A nanobody against a DUF3305 domain-containing protein

The site on this protein, a DUF3305 domain-containing protein from an unclassified Terasakiella, posed a problem of mixed chemistry. Nonpolar side chains from helices and strands lay among glutamates, glutamines and histidines. A binder had to cover the oily patches while compensating any polar groups it stripped of water.

The target sequence, possibly one domain of the protein, was: MQIQETMPLGVLVERRKIDHPWQEFAWHVFGVLPGARDDADWETISMEEKQAVYLAKTMNVDLYQRETEGYKNNLESGQPAIFVVLRQGEEEDEHEVDPFLITACPYEAADYLESGEEIVEAVPMPDGVRIWVENFVREHHVEQKFKKRRLRRQEDGLARRIPVRGGRA

The starting binder, a 118-residue nanobody, was: QVQLVESGGGLVQPGGSLRLSCVDSRSSSILDTYNWYRQAPGKERELVAALLSSGVPIYADSVKGRFTISRDNAKNTVYLQMRDLKPEDTAVYYCNLRDGDTSRPGPWGQGTQVTVSS

In silico complex, binder last:
């Protein structure tokens, strides 16, 4: 059983016009938006000749106690980030990509780089989200060094503790 | 077409260091994402590190704190600095990119062998 907290974030996606013989547009993650509507569905935020920005959908960022080492690593990196995973959209869709996952855990994001098929991008973590993640880490994180040392002295033979990756079934 | 050439592999003792290089032979976008993967004999390929277009690095749990990924845009080169090498790090190391202009995956490099032996 794990402690978990959730915050909805809008996923902003950018479409750029590119000069390419077989591809008119390229897609990137533009950012995340706290307070976005739960029912967001590819709302146009701006539309210019070479760039469009859409609020593609609102998705949950979930925090798990087992991933607090990852959140701490992210926060201490000098570039706190939200990782966004995009996958190919359905063939008939005007929007060629589909946001599939957002996460504050770099290890969870790394799982989606294993195949090479998904797009993984990092965007700046909004200040309100950063404070929320910091508070979660402060409340729930046990330092690996302290935890490993205590376990060696007081429990049956486990020499180390490594946080489990944030994958879900 | 994109061609990636890995180099810097070799034989090293446990605890040693190596720096791998991945040279992109074309003029590349600074928005490219670069990944290092490795594959040991009889095992599936696994991610080692990635440098996202934002400059944010991602590391596999098994190499965190020991490996550092970086980029020198003037040389079109991505590096993997490996420290405190262990026998478990023995593998062929491959670099791969995602094209920052098109967001499409690019080809794999040919790989460079790293052997950590005592």
């Amino acid at each position: 059983m794990q402690i978990q907290e959730t915050m909805p974030l809008g996923v902003l996606v950018e479409r750029r016009k590119i000069d390419h013989p077989w591809q008119e547009f390229a897609w990137h993650v533009f950012g995340v938006l706290p307070g976005a509507r739960d029912d967001a569905d590819w709302e146009t935020i701006s539309m210019e000749e070479k760039q469009a920005v859409y609020l593609a959908k609102t998705m949950n960022v979930d925090l798990y106690q087992r991933e607090t080492e990852g959140y701490k690593n992210n926060l201490e990196s000098g570039q706190p980030a939200i990782f966004v995973v995009l996958r190919q959209g359905e063939e008939e869709d005007e929007h060629e990509v589909d946001p599939f996952l957002i996460t504050a855990c770099p290890y969870e994001a790394a799982d989606y780089l294993e195949s090479g098929e998904e797009i993984v991008e990092a965007v700046p973590m909004p200040d309100g989200v950063r404070i929320w993640v910091e508070n979660f880490v402060r409340e729930h994180h046990v330092e690996q060094k302290f935890k490993k040392r205590r376990l060696r002295r007081q429990e049956d033979g486990l020499a180390r503790r490594i946080p489990v990756r944030g994958g879900r079934a | 077409q994109v061609q990636l050439v890995e180099s810097g592999g070799g034989l090293v003792q446990p605890g040693g260091s190596l720096r791998l290089s991945c040279v992109d032979s074309r003029s590349s976008s600074i928005l490219d994402t670069y990944n290092w993967y490795r594959q040991a004999p009889g095992k599936e390929r696994e991610l080692v590190a990635a440098l996202l277009s934002s400059g944010v690095p991602i590391y596999a749990d098994s190499v965190k704190g020991r490996f550092t990924i970086s980029r020198d845009n003037a040389k079109n080169t991505v590096y993997l600095q490996m420290r405190d090498l262990k026998p478990e790090d023995t593998a062929v190391y491959y670099c791969n990119l995602r094209d920052g202009d098109t967001s499409r995956p690019g080809p794999w490099g040919q790989g460079t062998q790293v052997t950590v032996s005592s």

Residues are numbered sequentially along each chain, not by an antibody convention. All structures were computed, so every effect on binding is a prediction rather than a measurement.

At the outset, the binder's framework residues Y37 and L47 lay against target L113, and its K64 formed a salt bridge with target E69. In CDR2, L52, V56 and I58 gathered around target F83, while CDR3 made hydrogen bonds along neighboring loops and a strand.

The first trial was I58T, in CDR2: probably a much worse binder. Isoleucine had packed against target F83 and A110, and with threonine no reliable binding mode emerged. A smaller side chain bearing a hydroxyl presumably suited that nonpolar surface poorly.

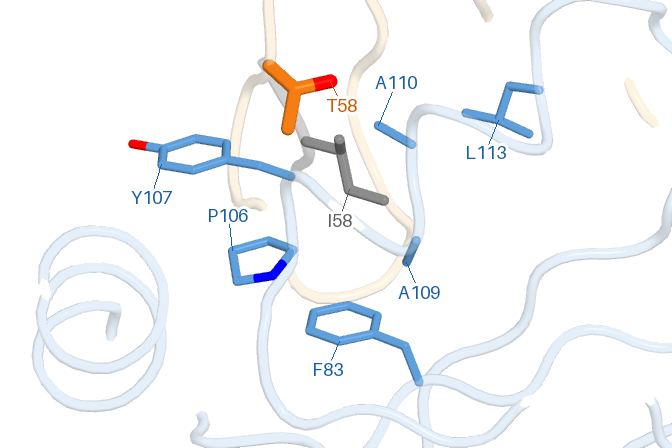
The I58T edit near target F83, A110 and L113, with the old side chain in gray, the new one in orange and target residues in blue. The close-ups each come from a single predicted structure, whose polar contacts are dashed; the text goes by what most predictions agree on, which may be fewer bonds.

N35F, in CDR1, was evaluated next, and the prediction was strongly unfavorable. Asparagine had only grazed target L113, and the phenylalanine variant could not be placed with confidence. The ring may have been too bulky, though so faint a contact explained little.

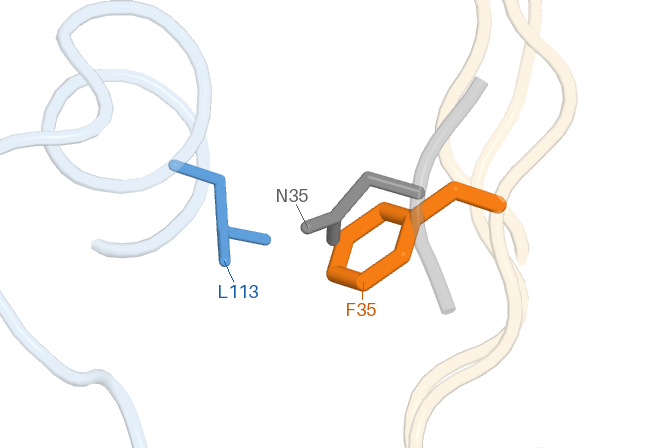
The N35F edit beside target L113.

With D101S in place in CDR3, predicted binding fell sharply. Aspartate had been at the fringe of target I18, A26 and H28, and serine left the complex without a dependable model. The contacts did not account for this; the carboxylate might have helped shape the loop.

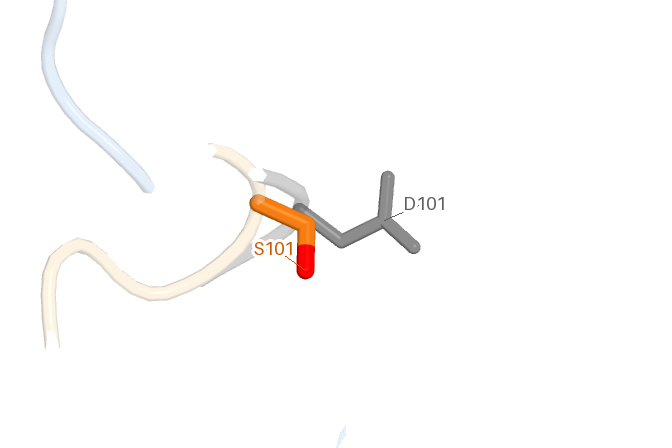
The D101S edit, with no target residue near enough to be drawn.

R104M, also in CDR3, yielded a looser binder by prediction. Arginine had lain against target Q23 and hydrogen-bonded to it, whereas the methionine variant's placement was uncertain. Methionine cannot donate such a bond, which may have mattered here.

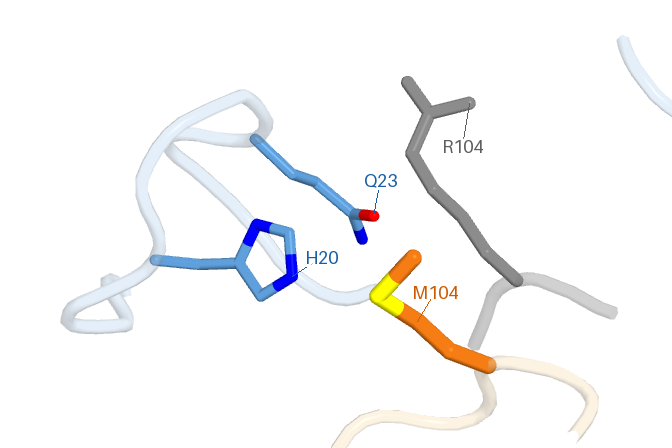
The R104M edit near target H20 and Q23.

Then came Y59K, in CDR2, which tended to leave modelled binding alone. Tyrosine had brushed target Y107, and lysine brushed Y107 and A110. Although the binder shifted, neither side chain engaged the target closely, and the edit was not kept.

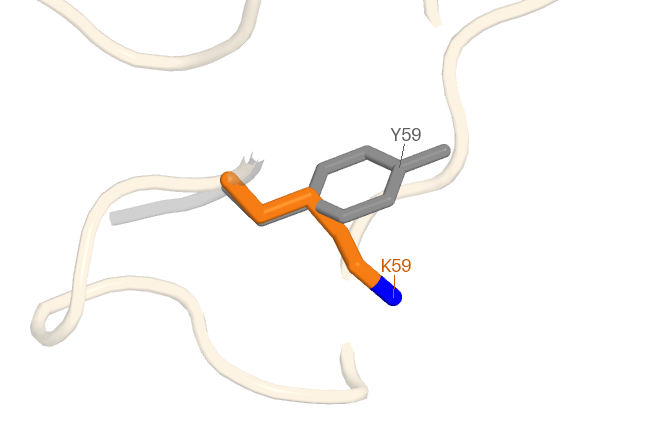
The Y59K edit, with no target residue within drawing range.

Within CDR2, the S54I change did not appreciably alter predicted affinity. Serine had scarcely reached target Q79 and A122, while isoleucine packed against these and V123 and P124. Binder S53 gained a hydrogen bond to the A122 backbone and binder V56 reached target A81, but binder T102 lost target H20. The added contact brought no clear benefit, and serine stayed.

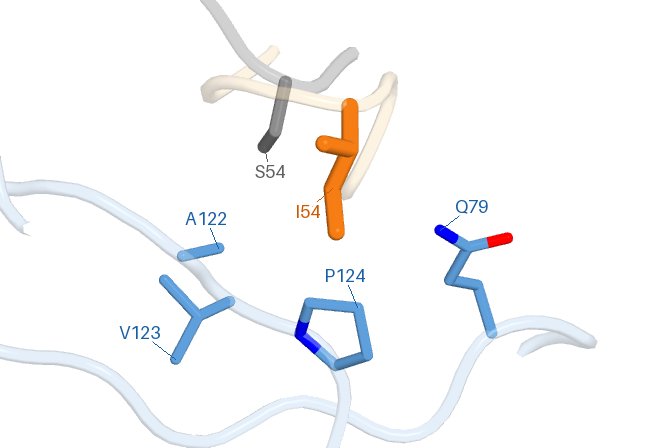
The S54I edit with target Q79, A122, V123 and P124.

The next trial was T102I, in CDR3: probably a worse binder. Threonine had rested on target I18 and H20, its backbone bonded to Q23. In a shifted complex, isoleucine instead met R87, Q88, E96, V97 and I119. Binder G100 and D101 found new contacts, but the K64 salt bridge disappeared, as did hydrogen bonds from binder R98 and S103 to the target backbone. The more hydrophobic residue seemed to have drawn the loop elsewhere at the cost of polar pairings.

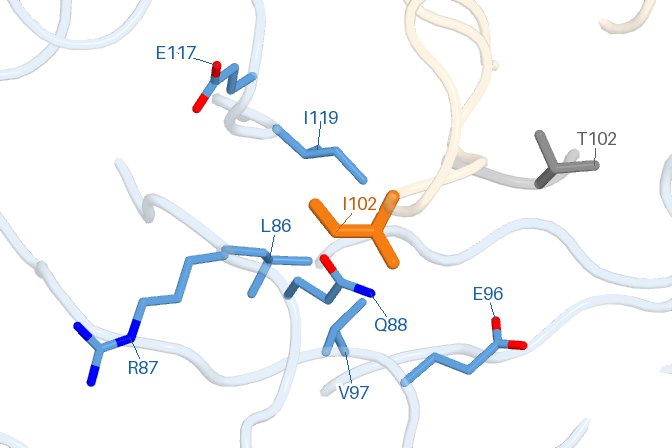
The T102I edit with target R87, Q88, E96, V97 and I119, the old binder overlaid on the new pose.

I58L was evaluated, and the computed verdict was strongly favorable. Leucine retained isoleucine's contacts with target F83 and A110 and added P106 and A109. Binder L47 also packed against target E114, though binder R104 lost its hydrogen bond to Q23. Leucine is isoleucine's isomer, branching one carbon farther out, so shape rather than size probably let it fill this hollow. This became the best design so far.

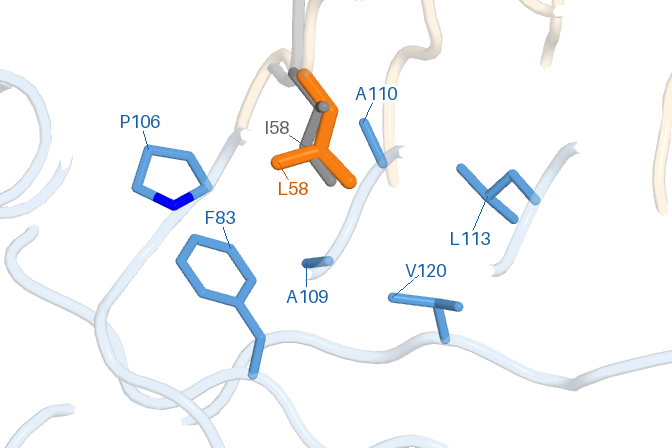
The I58L edit among target F83, P106, A109 and A110.

With V56L added to that design in CDR2, predicted binding fell steeply. Valine had touched target Q79, F83 and A122, and leucine kept Q79 and F83 but lost A122. Its shape may have fitted poorly, although that loss hardly explained so large a decline.

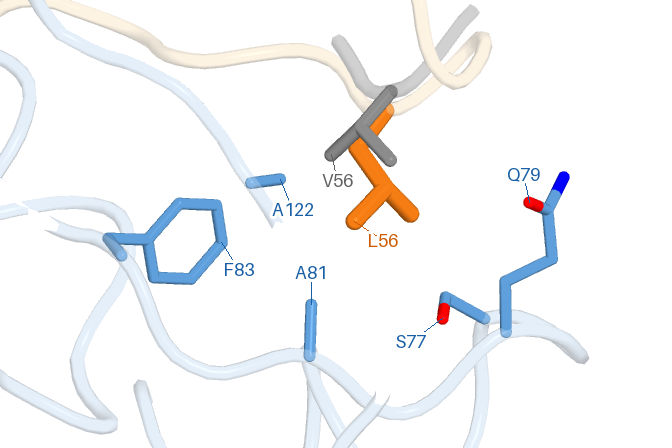
The V56L edit near target Q79, F83 and A122.

L31Y, applied to CDR1, yielded a binder predicted to be about equal to the best design so far. Leucine had just reached target R16, whereas tyrosine packed against R16 and H28 and hydrogen-bonded to E14. Binder L52 gained target V120, but binder S103 lost its bond to the W27 backbone. The changes may have cancelled, and the edit was set aside.

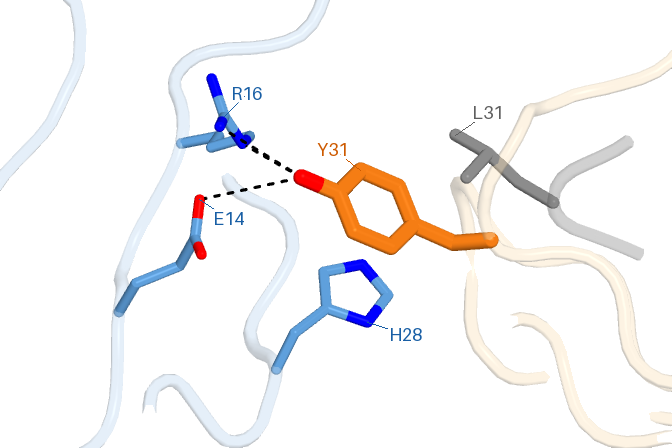
The L31Y edit with target E14, R16 and H28.

Next was R98H, in CDR3, which tended to worsen modelled binding greatly. Arginine had lain along target I119 and hydrogen-bonded to the backbone of G116. The histidine variant bound in another arrangement, touching H20 and bonding to the backbone of D19. Histidine, shorter and usually uncharged, probably could not reproduce arginine's reach toward this acidic loop.

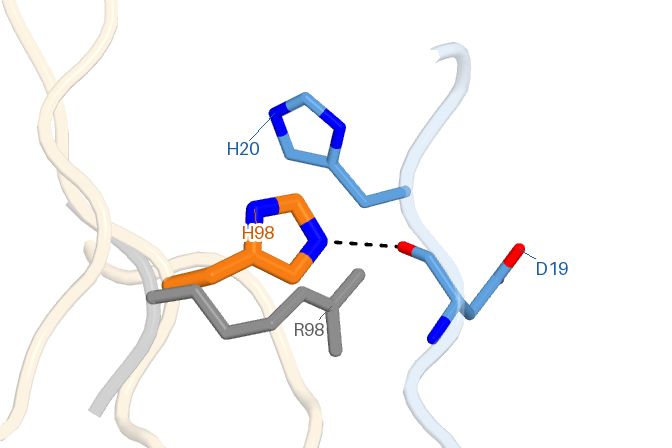
The R98H edit with target D19 and H20, the old binder superimposed on the new pose.

Within CDR2, the Y59V change left predicted affinity about where it was. Valine, like tyrosine, only skimmed target Y107 and A110. Together with the lysine result, this suggested that the position contributed little, and tyrosine remained.

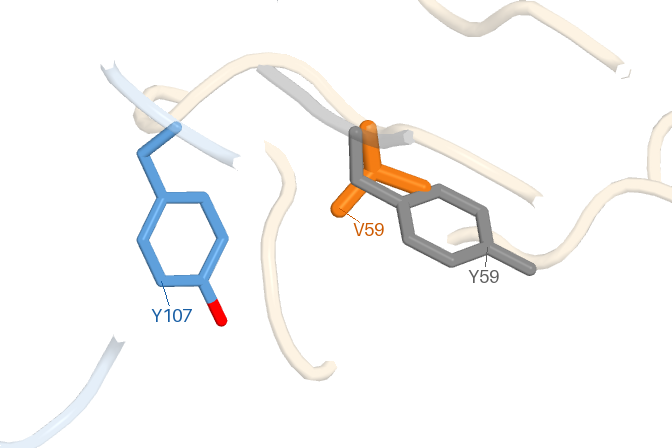
The Y59V edit beside target Y107.

Another trial was L58F: probably a much worse binder. Leucine had nestled among target F83, P106, A109 and A110, but phenylalanine gave no trustworthy complex. Since threonine had also fared badly, the hollow appeared to need a nonpolar side chain of intermediate size, with too little room for a rigid ring.

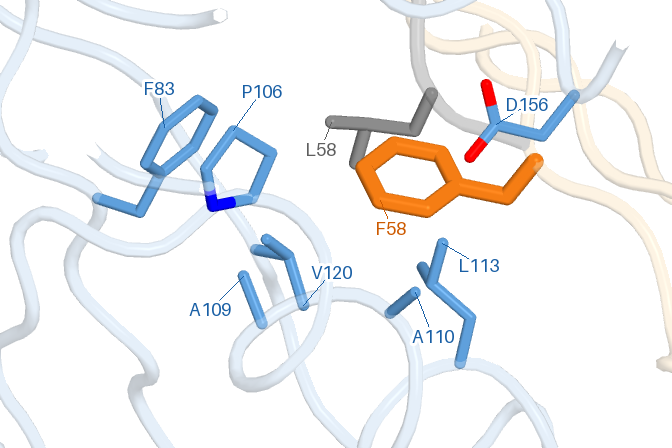
The L58F edit among target F83, P106, A109 and A110.

V56W was evaluated, and the prediction was favorable. Tryptophan preserved valine's contacts with target Q79, F83 and A122, extended to N74, S77, A81 and P106, and hydrogen-bonded to the Q79 backbone. Binder R104 also regained its bond to Q23. Given the leucine result, added bulk alone was an unlikely cause; the flat indole, with its NH donor, seemed to match this partly polar surface. The edit joined I58L in the best design so far.

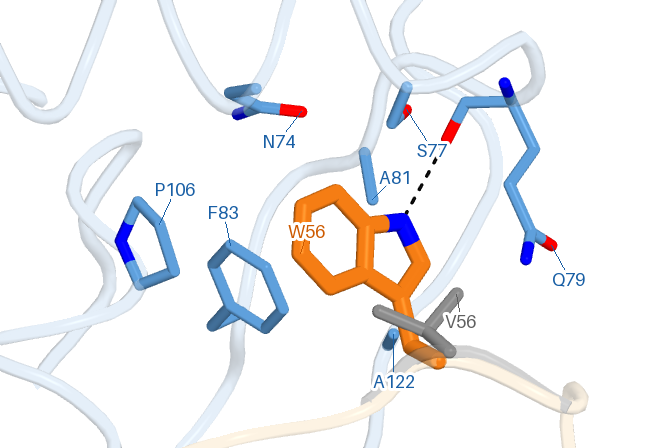
The V56W edit with target N74, S77, Q79, A81, F83, P106 and A122.

With R98I in place, predicted binding fell a long way. Arginine's contacts with target G116 and I119 gave way to isoleucine packing against I18, with the binder docked differently. As with histidine, removing the long, positive side chain apparently unsettled the whole arrangement.

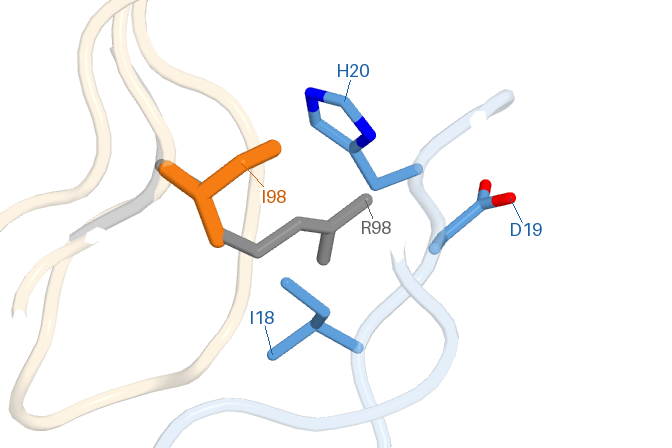
The R98I edit with target I18, D19 and H20, the old binder laid over the new pose.

S103N, applied to CDR3, yielded a tighter binder by prediction. Serine had hydrogen-bonded to target H28 and the backbone of W27. Asparagine kept the W27 bond, packed against H28 and I119, and added a hydrogen bond to E121, while binder R104 again lost its bond to Q23. The longer amide probably bridged the target's strands better than a hydroxyl could, and the edit was kept.

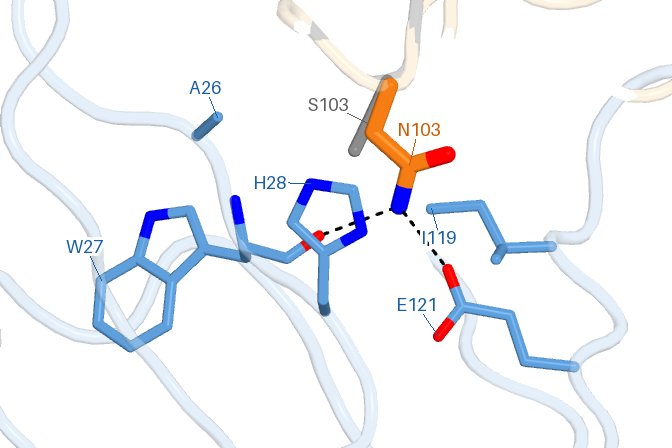
The S103N edit with target W27, H28, I119 and E121.

The best design overall combined V56W, I58L and S103N. It had a confidently modelled interface and was predicted to bind far better than the starting nanobody.

Its sequence was: QVQLVESGGGLVQPGGSLRLSCVDSRSSSILDTYNWYRQAPGKERELVAALLSSGWPLYADSVKGRFTISRDNAKNTVYLQMRDLKPEDTAVYYCNLRDGDTNRPGPWGQGTQVTVSS

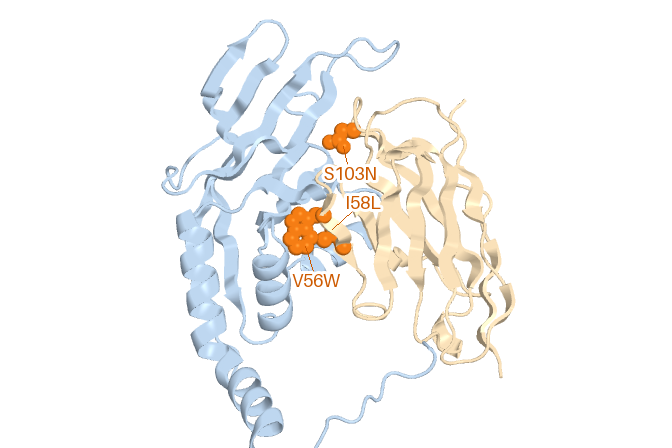
The final complex, with the target in pale blue, the binder in pale orange and side chains that differ from the start as orange spheres.

For this target, the predictions favored a closely fitted cover over F83: leucine at binder position 58, in the hollow by P106, A109 and A110, and tryptophan at 56, spreading toward N74 and Q79. Binder Y37, L47, L52 and K64 supported the interface throughout the retained designs, but were never varied. In CDR3, the predictions favored arginine at 98, threonine at 102, asparagine at 103 to link target W27 and E121, and arginine at 104, although its hydrogen bond was dispensable. Binder N35 and D101 were best left alone despite their faint contacts, while positions 31, 54 and 59 tolerated the edits tried without benefit. The predictions argued against threonine or phenylalanine at 58, leucine at 56, and hydrophobic replacements for the polar residues at 98, 102 and 104.